# Nanobody mutations against a GntR family regulator

The target was a GntR family transcriptional regulator from Pseudomonadota, possibly a single domain of the protein.

Target sequence: MTGDARPIFRQIVDGIRKEIASGTLPTGSKLPSVRGLAMQLTINANTVAKAYNELTDLGLVESKKGLGLFVTQQQCTLSEEERTQKLEQATDDFINEIISLGFSHREIIEHVQGQLQTINKQDKER

The site was mostly helical, spanning target Ala5 to Glu19 and Arg35 to Thr42, with loop residues Leu25, Leu31 and Pro32 alongside.

Starting nanobody: EVQLVESGGGLVQAGESLRLSCAASGSSISDYAVGWYRQPPGKQREGVAAITYFGLKIYAESVKGRFAISKANAKNTVYLQMNSLRPEDTAVYYCKVVKDDVLYWGQGTQVTVSS

Predicted complex (target, then binder):
């Protein structure tokens, strides 16, 4: 079975979120325009616009009149309660999926910790 | 002004892997988007994967989870790692750079996947 095939707009949202979280796109960075990114990726401009609208709704980017789209200070628009609920649900789904695989609690924790460290790892010249 | 040279193509069996390289010269590609495209026999050229200057990567749905694009700024080179190859991946693979709204294409490298 082939791997997960997310729609392109989801790939853009998730990818930009990842680059913001890792610091590759720091606060105040300017993103390409909708048309510019669509041309660079050879995709429909509406797909880019959809991705940018979702990033704006998440509070990750903002439009500055006449200047373009910029990475904001990382303030989530969800309430603290909504953020906690999403974390709890995602964690429950993760545990349910892996519970029969025989990993110890320590193995699971170390794997998750390693994946999080990959996101936060400083850029290395390669 | 930018020249692109693809390499790494060849004949492989289904399930095997290849790594394509796109070496750029004449200008640094660190500030530009680079993409991989392919033209299957008798078909139109289609997008495979792209990476922006800030690291956003996208993939066609048919290759997601099997192919990985990466960039080596020190070598001015972009790579496409192709795993779990299938006969339908047979195509001429091209890299593209978009610099200042001008498209630059490589000459292409043939990938043939036999069953």
């Amino acid at each position: 079975m082939t791997g997960d095939a997310r729609p392109i707009f989801r790939q853009i949202v998730d990818g930009i979120r990842k680059e913001i979280a890792s610091g590759t796109l720091p606060t105040g960075s300017k993103l390409p325009s909708v048309r510019g990114l669509a041309m660079q990726l050879t995709i429909n401009a509406n797909t880019v616009a959809k991705a940018y609208n979702e990033l704006t709704d998440l509070g990750l980017v903002e439009s500055k009149k006449g200047l373009g789209l910029f990475v904001t200070q990382q303030q989530c628009t969800l309430s603290e309660e909504e953020r906690t609920q999403k974390l709890e649900q995602a964690t429950d789904d993760f545990i349910n999926e892996i519970i029969s695989l025989g990993f110890s609690h320590r193995e699971i924790i170390e794997h998750v910790q390693g994946q999080l460290q990959t996101i936060n790892k400083q850029d290395k010249e390669r | 002004e930018v020249q692109l040279v693809e390499s790494g193509g060849g004949l492989v069996q289904a399930g095997e892997s290849l790594r394509l390289s796109c070496a750029a010269s004449g200008s640094s590609i660190s500030d530009y988007a680079v993409g991989w495209y392919r033209q299957p026999p008798g078909k139109q050229r289609e997008g495979v994967a792209a990476i922006t200057y800030f690291g956003l990567k996208i993939y066609a749905e048919s290759v997601k989870g099997r192919f990985a694009i990466s960039k080596a700024n020190a070598k001015n080179t972009v790579y496409l790692q192709m795993n779990s190859l299938r006969p339908e991946d047979t195509a001429v693979y091209y890299c593209k750079v978009v610099k200042d709204d001008v498209l630059y294409w490589g000459q292409g490298t043939q990938v043939t996947v036999s069953s």

Numbering is sequential along each chain, not an antibody scheme. Each step mutated the best design so far, called the parent sequence. All structures and changes in binding were predicted, not measured.

## Step 1: F54L, L56G

In the binder's CDR2, Phe54 lay against target Leu25 and Pro32, and Leu56 against target Ile12, Gly15 and Leu37. With F54L and L56G applied, predicted binding went down sharply, and no reliable pose emerged. Shrinking both side chains probably removed too much hydrophobic surface.

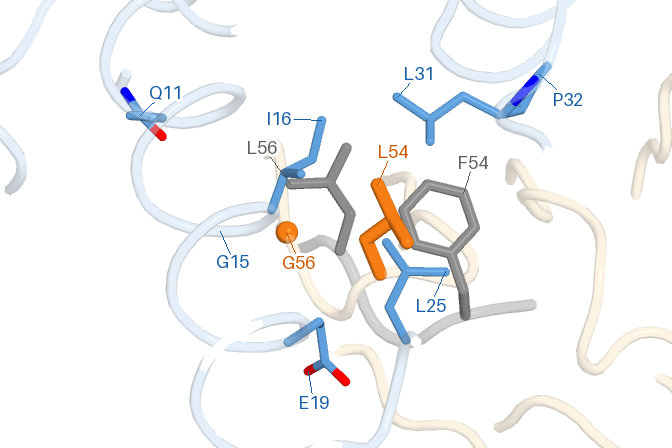
F54L and L56G near target Gly15, Leu25 and Pro32, with old side chains gray, new ones orange and target residues blue. These views use one predicted model apiece and draw its polar contacts as dashes; the text follows the consensus of the predictions, so the two can differ.

## Step 2: T52P, F54G

Binder Thr52 touched target Leu41, near the Phe54 patch. When T52P and F54G were applied, predicted binding weakened greatly, leaving the pose uncertain. Proline restricts the backbone and glycine has no side chain, so loop shape and packing may both have suffered.

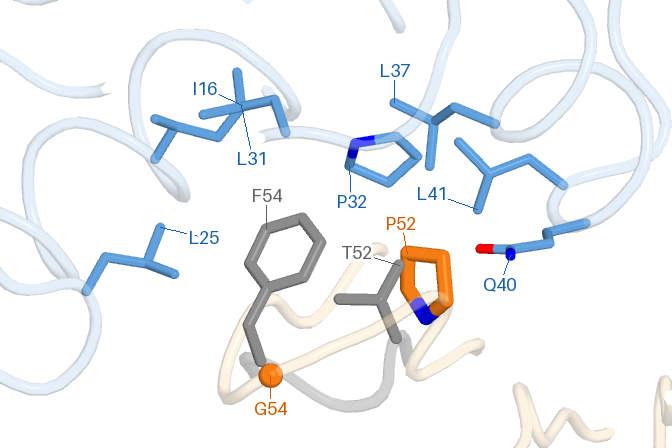
T52P and F54G near target Leu25, Pro32 and Leu41.

## Step 3: T52Y, Y53L, F54A

These mutations changed the same two positions plus binder Tyr53, which grazed target Lys30 and Pro32. Under them, predicted binding was far worse, with no dependable placement. Tyrosine may have crowded target Leu41, while alanine could hardly replace a ring.

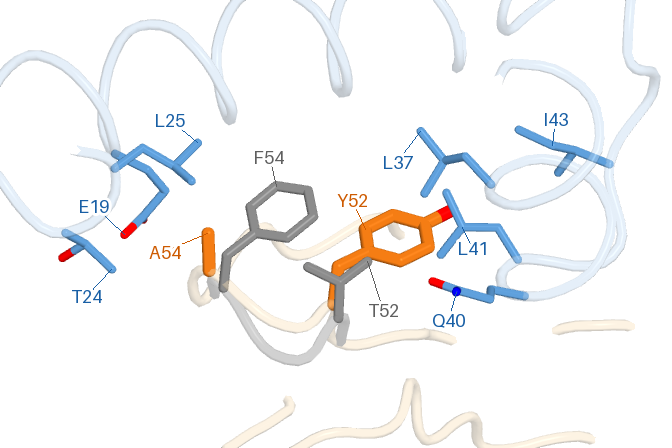
T52Y and F54A, overlaid on the parent pose, near target Leu25, Leu37 and Leu41.

## Step 4: G55N, L103W

Binder Gly55 brushed target Glu19, while Leu103 in CDR3 had no steady contact. With G55N and L103W, predicted binding went up, and both entered the parent sequence. Asn55 rested against Glu19, plausibly a good partner for a polar amide. Trp103 made no steady contact here, though neither mutation was tested alone.

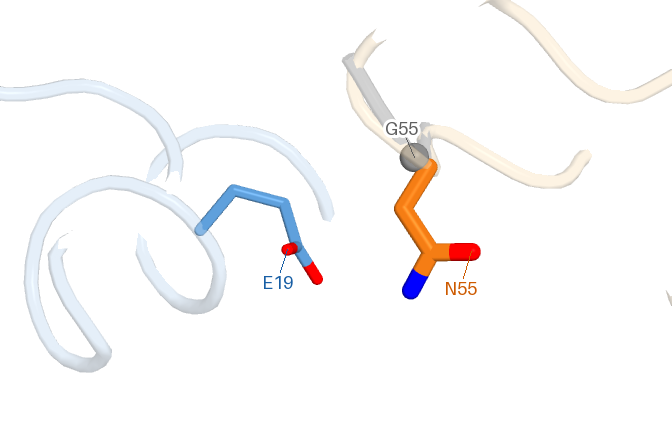
G55N beside target Glu19.

## Step 5: A33S, F54D, I58Y

Binder Ala33 in CDR1 met target Gln40, Phe54 now also reached Ile16, and Ile58 lay on Gln11 and Leu41. When all three were mutated, modelled binding weakened greatly and no convincing complex formed. Burying aspartate among nonpolar residues was a likely cost, and tyrosine may have been too bulky.

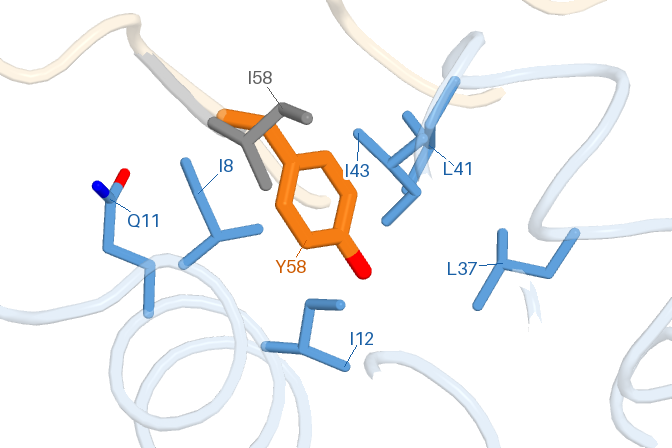
I58Y, overlaid on the parent pose, near target Ile8, Gln11 and Leu41.

## Step 6: N55L, L56W

Binder Asn55 contacted target Glu19, and Leu56 still sat against Ile12, Gly15 and Leu37. Under N55L and L56W, predicted binding was much worse, without a trustworthy pose. Tryptophan may not have fitted so close to the helix.

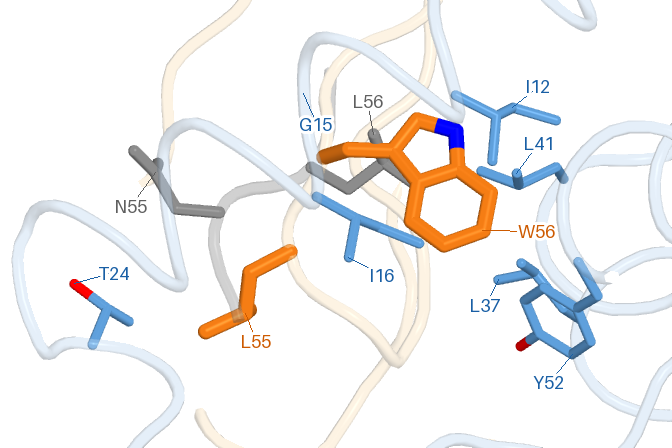
N55L and L56W, overlaid on the parent pose, near target Ile12, Gly15 and Leu37.

## Step 7: T52L, Y59V

Binder Thr52 touched target Leu41, and Tyr59 hydrogen-bonded through its backbone to target Gln11. With T52L and Y59V, predicted binding fell steeply and the pose became unreliable. Valine could in principle keep a backbone bond, so crowding at 52 or altered loop support seemed likelier causes.

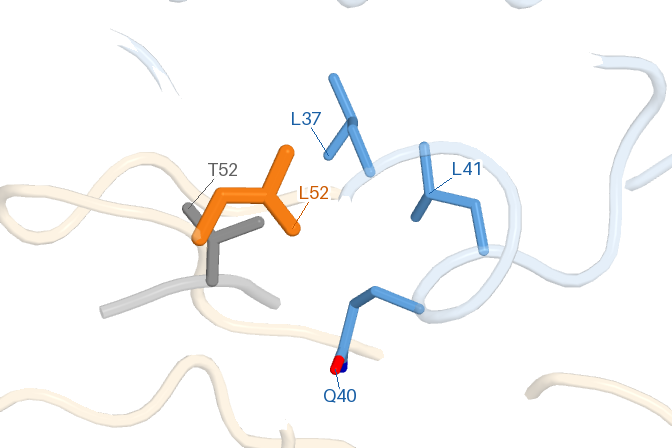
T52L near target Leu37, Gln40 and Leu41.

## Step 8: F54D, N55G

Binder Phe54 covered target Ile16, Leu25 and Pro32, while Asn55 met Glu19. When F54D and N55G were applied, predicted binding weakened drastically, with no settled pose. The starting design had tolerated Gly55, which pointed to the aspartate as the main problem.

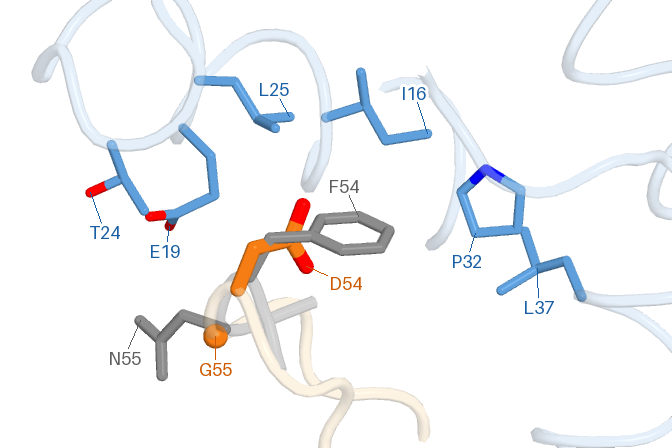
F54D and N55G, overlaid on the parent pose, near target Ile16, Glu19 and Leu25.

## Step 9: T52M, L56Y, K57Y

Binder Thr52 and Leu56 faced the target's nonpolar patch around Leu41 and Ile12, and Lys57 skimmed target Gln11. Under these three mutations, predicted binding was far worse and docking was uncertain. The added bulk may have kept CDR2 from seating.

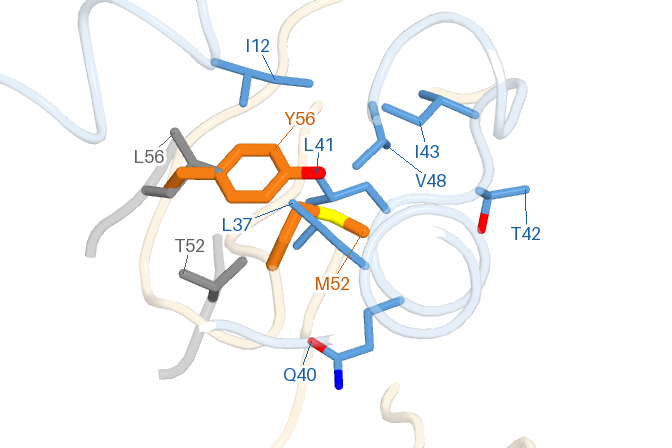
T52M and L56Y, overlaid on the parent pose, near target Ile12, Leu37 and Leu41.

## Step 10: Y32L, Y53S, D101F

Binder Tyr32 had no steady contact, Tyr53 rested on target Pro32, and Asp101 only grazed target Met39. With Y32L, Y53S and D101F, predicted binding went up, and all three joined the parent sequence.

Ser53 hydrogen-bonded to target Gln40 through both backbone and side chain, Phe101 packed against Met39, and Leu32 made no steady contact. The pose shifted: binder Thr52 gained target Leu37 and Ile58 gained Ile8 and Ile12, while Asn55 lost Glu19 and Leu56 lost Leu37. A small hydroxyl by glutamine and a ring on methionine probably both helped.

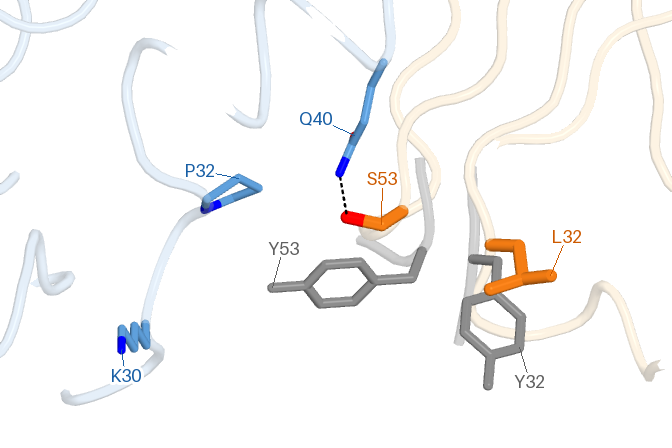
Y32L and Y53S near target Lys30, Pro32 and Gln40.

## Step 11: A33K, S53N, K57I

Binder Ala33 and Ser53 both engaged target Gln40, and Lys57 lightly touched Gln11. When these mutations were applied, predicted binding weakened greatly, with no credible pose. Longer side chains at 33 and 53 may have crowded Gln40 and disrupted its hydrogen bonds.

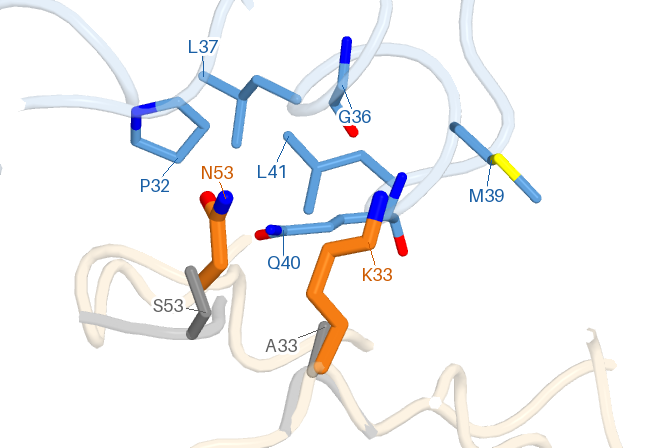
A33K and S53N, overlaid on the parent pose, near target Pro32, Met39 and Gln40.

## Step 12: F101D, W103S

Binder Phe101 lay on target Met39. Trp103 now touched Met39 and Thr42 and hydrogen-bonded to the Met39 backbone. Under F101D and W103S, predicted binding was worse. Asp101 still reached Met39, but Ser103 made no steady contact, and binder Lys96 lost its bond to the target Gln40 backbone. Removing both rings probably left Met39 poorly covered.

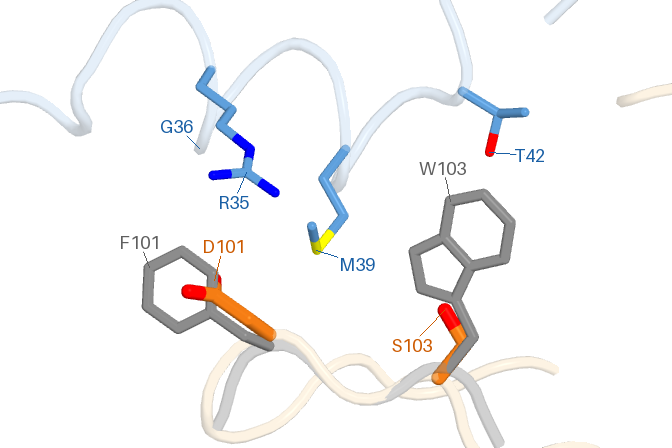
F101D and W103S near target Arg35, Met39 and Thr42.

## Step 13: L56Y, F101S

Binder Leu56 now packed only against target Gly15, and Phe101 against Met39. With L56Y and F101S, predicted binding dropped sharply and no firm pose remained. Tyrosine may have clashed with the helix, while serine offered methionine little nonpolar surface.

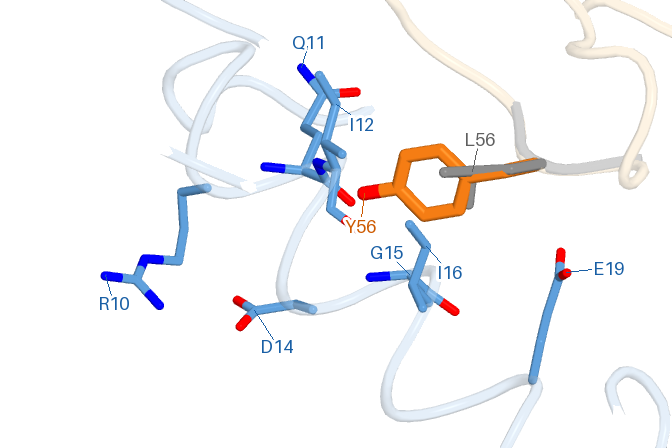
L56Y, overlaid on the parent pose, near target Gln11, Gly15 and Glu19.

## Step 14: L56I, F101R

The same binder residues, facing target Gly15 and Met39, were changed again. When L56I and F101R were applied, predicted binding weakened greatly. Ile56 touched target Gly15, Ile16 and Glu19, but binder Phe54 lost Leu25. Arg101 kept the Met39 contact while approaching target Arg35, so charge repulsion probably contributed.

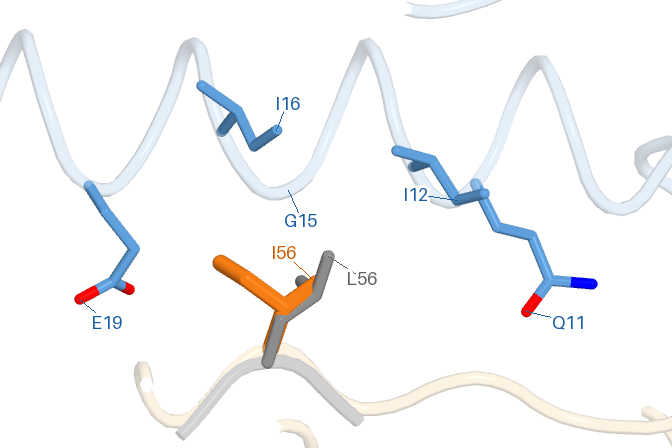
L56I near target Gly15, Ile16 and Glu19.

## Step 15: V98T, W103N

Binder Val98 in CDR3 brushed target Met39 and Gln40, while Trp103 contacted Met39 and Thr42. Under V98T and W103N, predicted binding was better, and both passed into the parent sequence. Thr98 packed against Gln40, perhaps suiting the amide by adding polarity at similar size. Asn103 kept only the Met39 packing, so the contacts did not fully explain the gain.

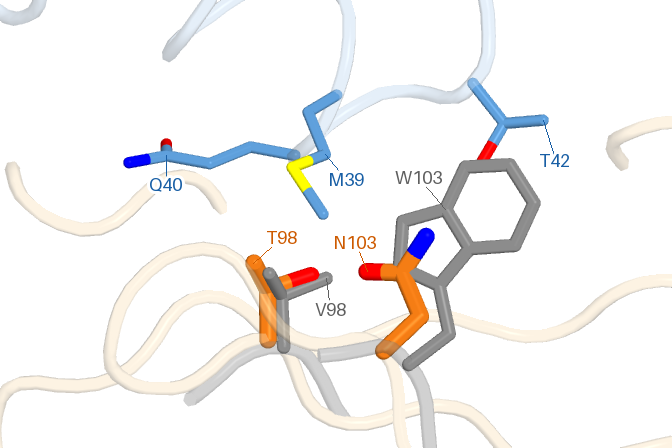
V98T and W103N near target Met39, Gln40 and Thr42.

## Step 16: T98Q, N103I

Binder Thr98 sat against target Gln40, and Asn103 against Met39. With T98Q and N103I, predicted binding went down steeply. Gln98 touched both target residues and hydrogen-bonded to the Gln40 backbone, whereas Ile103 had no steady contact. That loss may have mattered, but the contacts did not explain so large a drop.

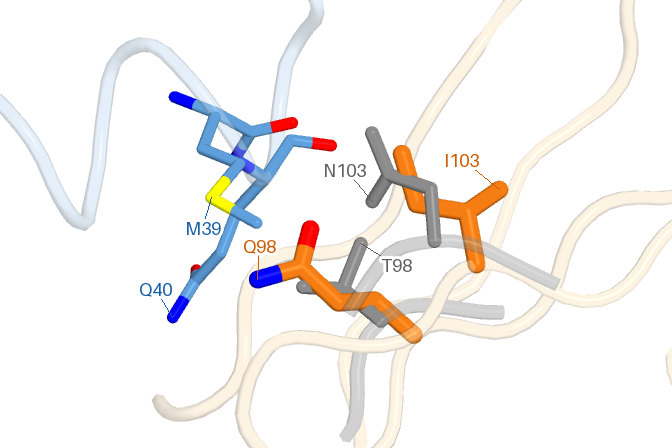
T98Q and N103I near target Met39 and Gln40.

## Step 17: A50W, F54L

Binder Ala50 just reached target Leu41, while Phe54 spanned Ile16, Leu25, Leu31, Pro32 and Leu37. When A50W and F54L were applied, predicted binding weakened greatly. Trp50 packed on target Ile8 and Leu41 and bonded to the Leu41 backbone, and binder Leu56 gained Ile16 and Glu19. However, Leu54 kept only Ile16 and Pro32, and binder Thr98 and Asn103 lost their contacts. Leucine probably underfilled the pocket, and tryptophan may have pushed CDR3 away.

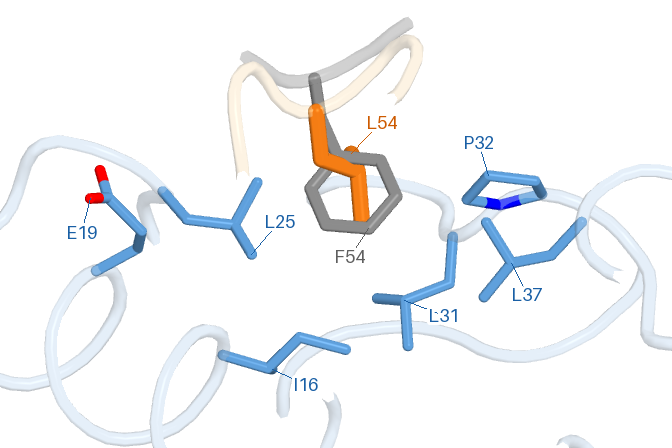
F54L near target Ile16, Leu25, Leu31, Pro32 and Leu37.

## The final design

The best design came from step 15 and carried Y32L, Y53S, G55N, V98T, D101F and L103N. Its predicted binding was far better than the start's, with a confidently modelled interface.

Final sequence: EVQLVESGGGLVQAGESLRLSCAASGSSISDLAVGWYRQPPGKQREGVAAITSFNLKIYAESVKGRFAISKANAKNTVYLQMNSLRPEDTAVYYCKVTKDFVNYWGQGTQVTVSS

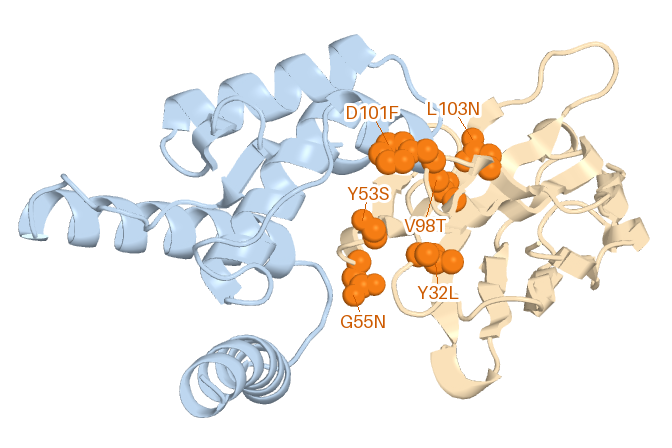
The final complex, with the target pale blue, the binder pale orange and side chains differing from the start as orange spheres.

## What the target wanted

The predictions favored a hydrophobic CDR2 core, with binder Phe54 in the pocket between target Ile16 and Leu37, compact Thr52 against Leu37 and Leu41, Leu56 over Gly15, and Ile58 along Ile8, Gln11 and Ile12. Every variant altering one of these positions fared far worse, although each also carried other mutations.

Around target Gln40, they favored small binder residues: Ala33, hydrogen-bonding Ser53 and Thr98. Target Met39 was best served by aromatic Phe101 with Asn103 beside it. Hydrogen bonds from binder Tyr37 and Lys96 to target Thr42, and from the Tyr59 backbone to Gln11, persisted from start to finish.

The predictions argued against shrinking or charging binder position 54, adding bulk at 52 or 56, and placing positive charge at 101 near target Arg35. New contacts were no guarantee of better predicted binding when established ones were lost.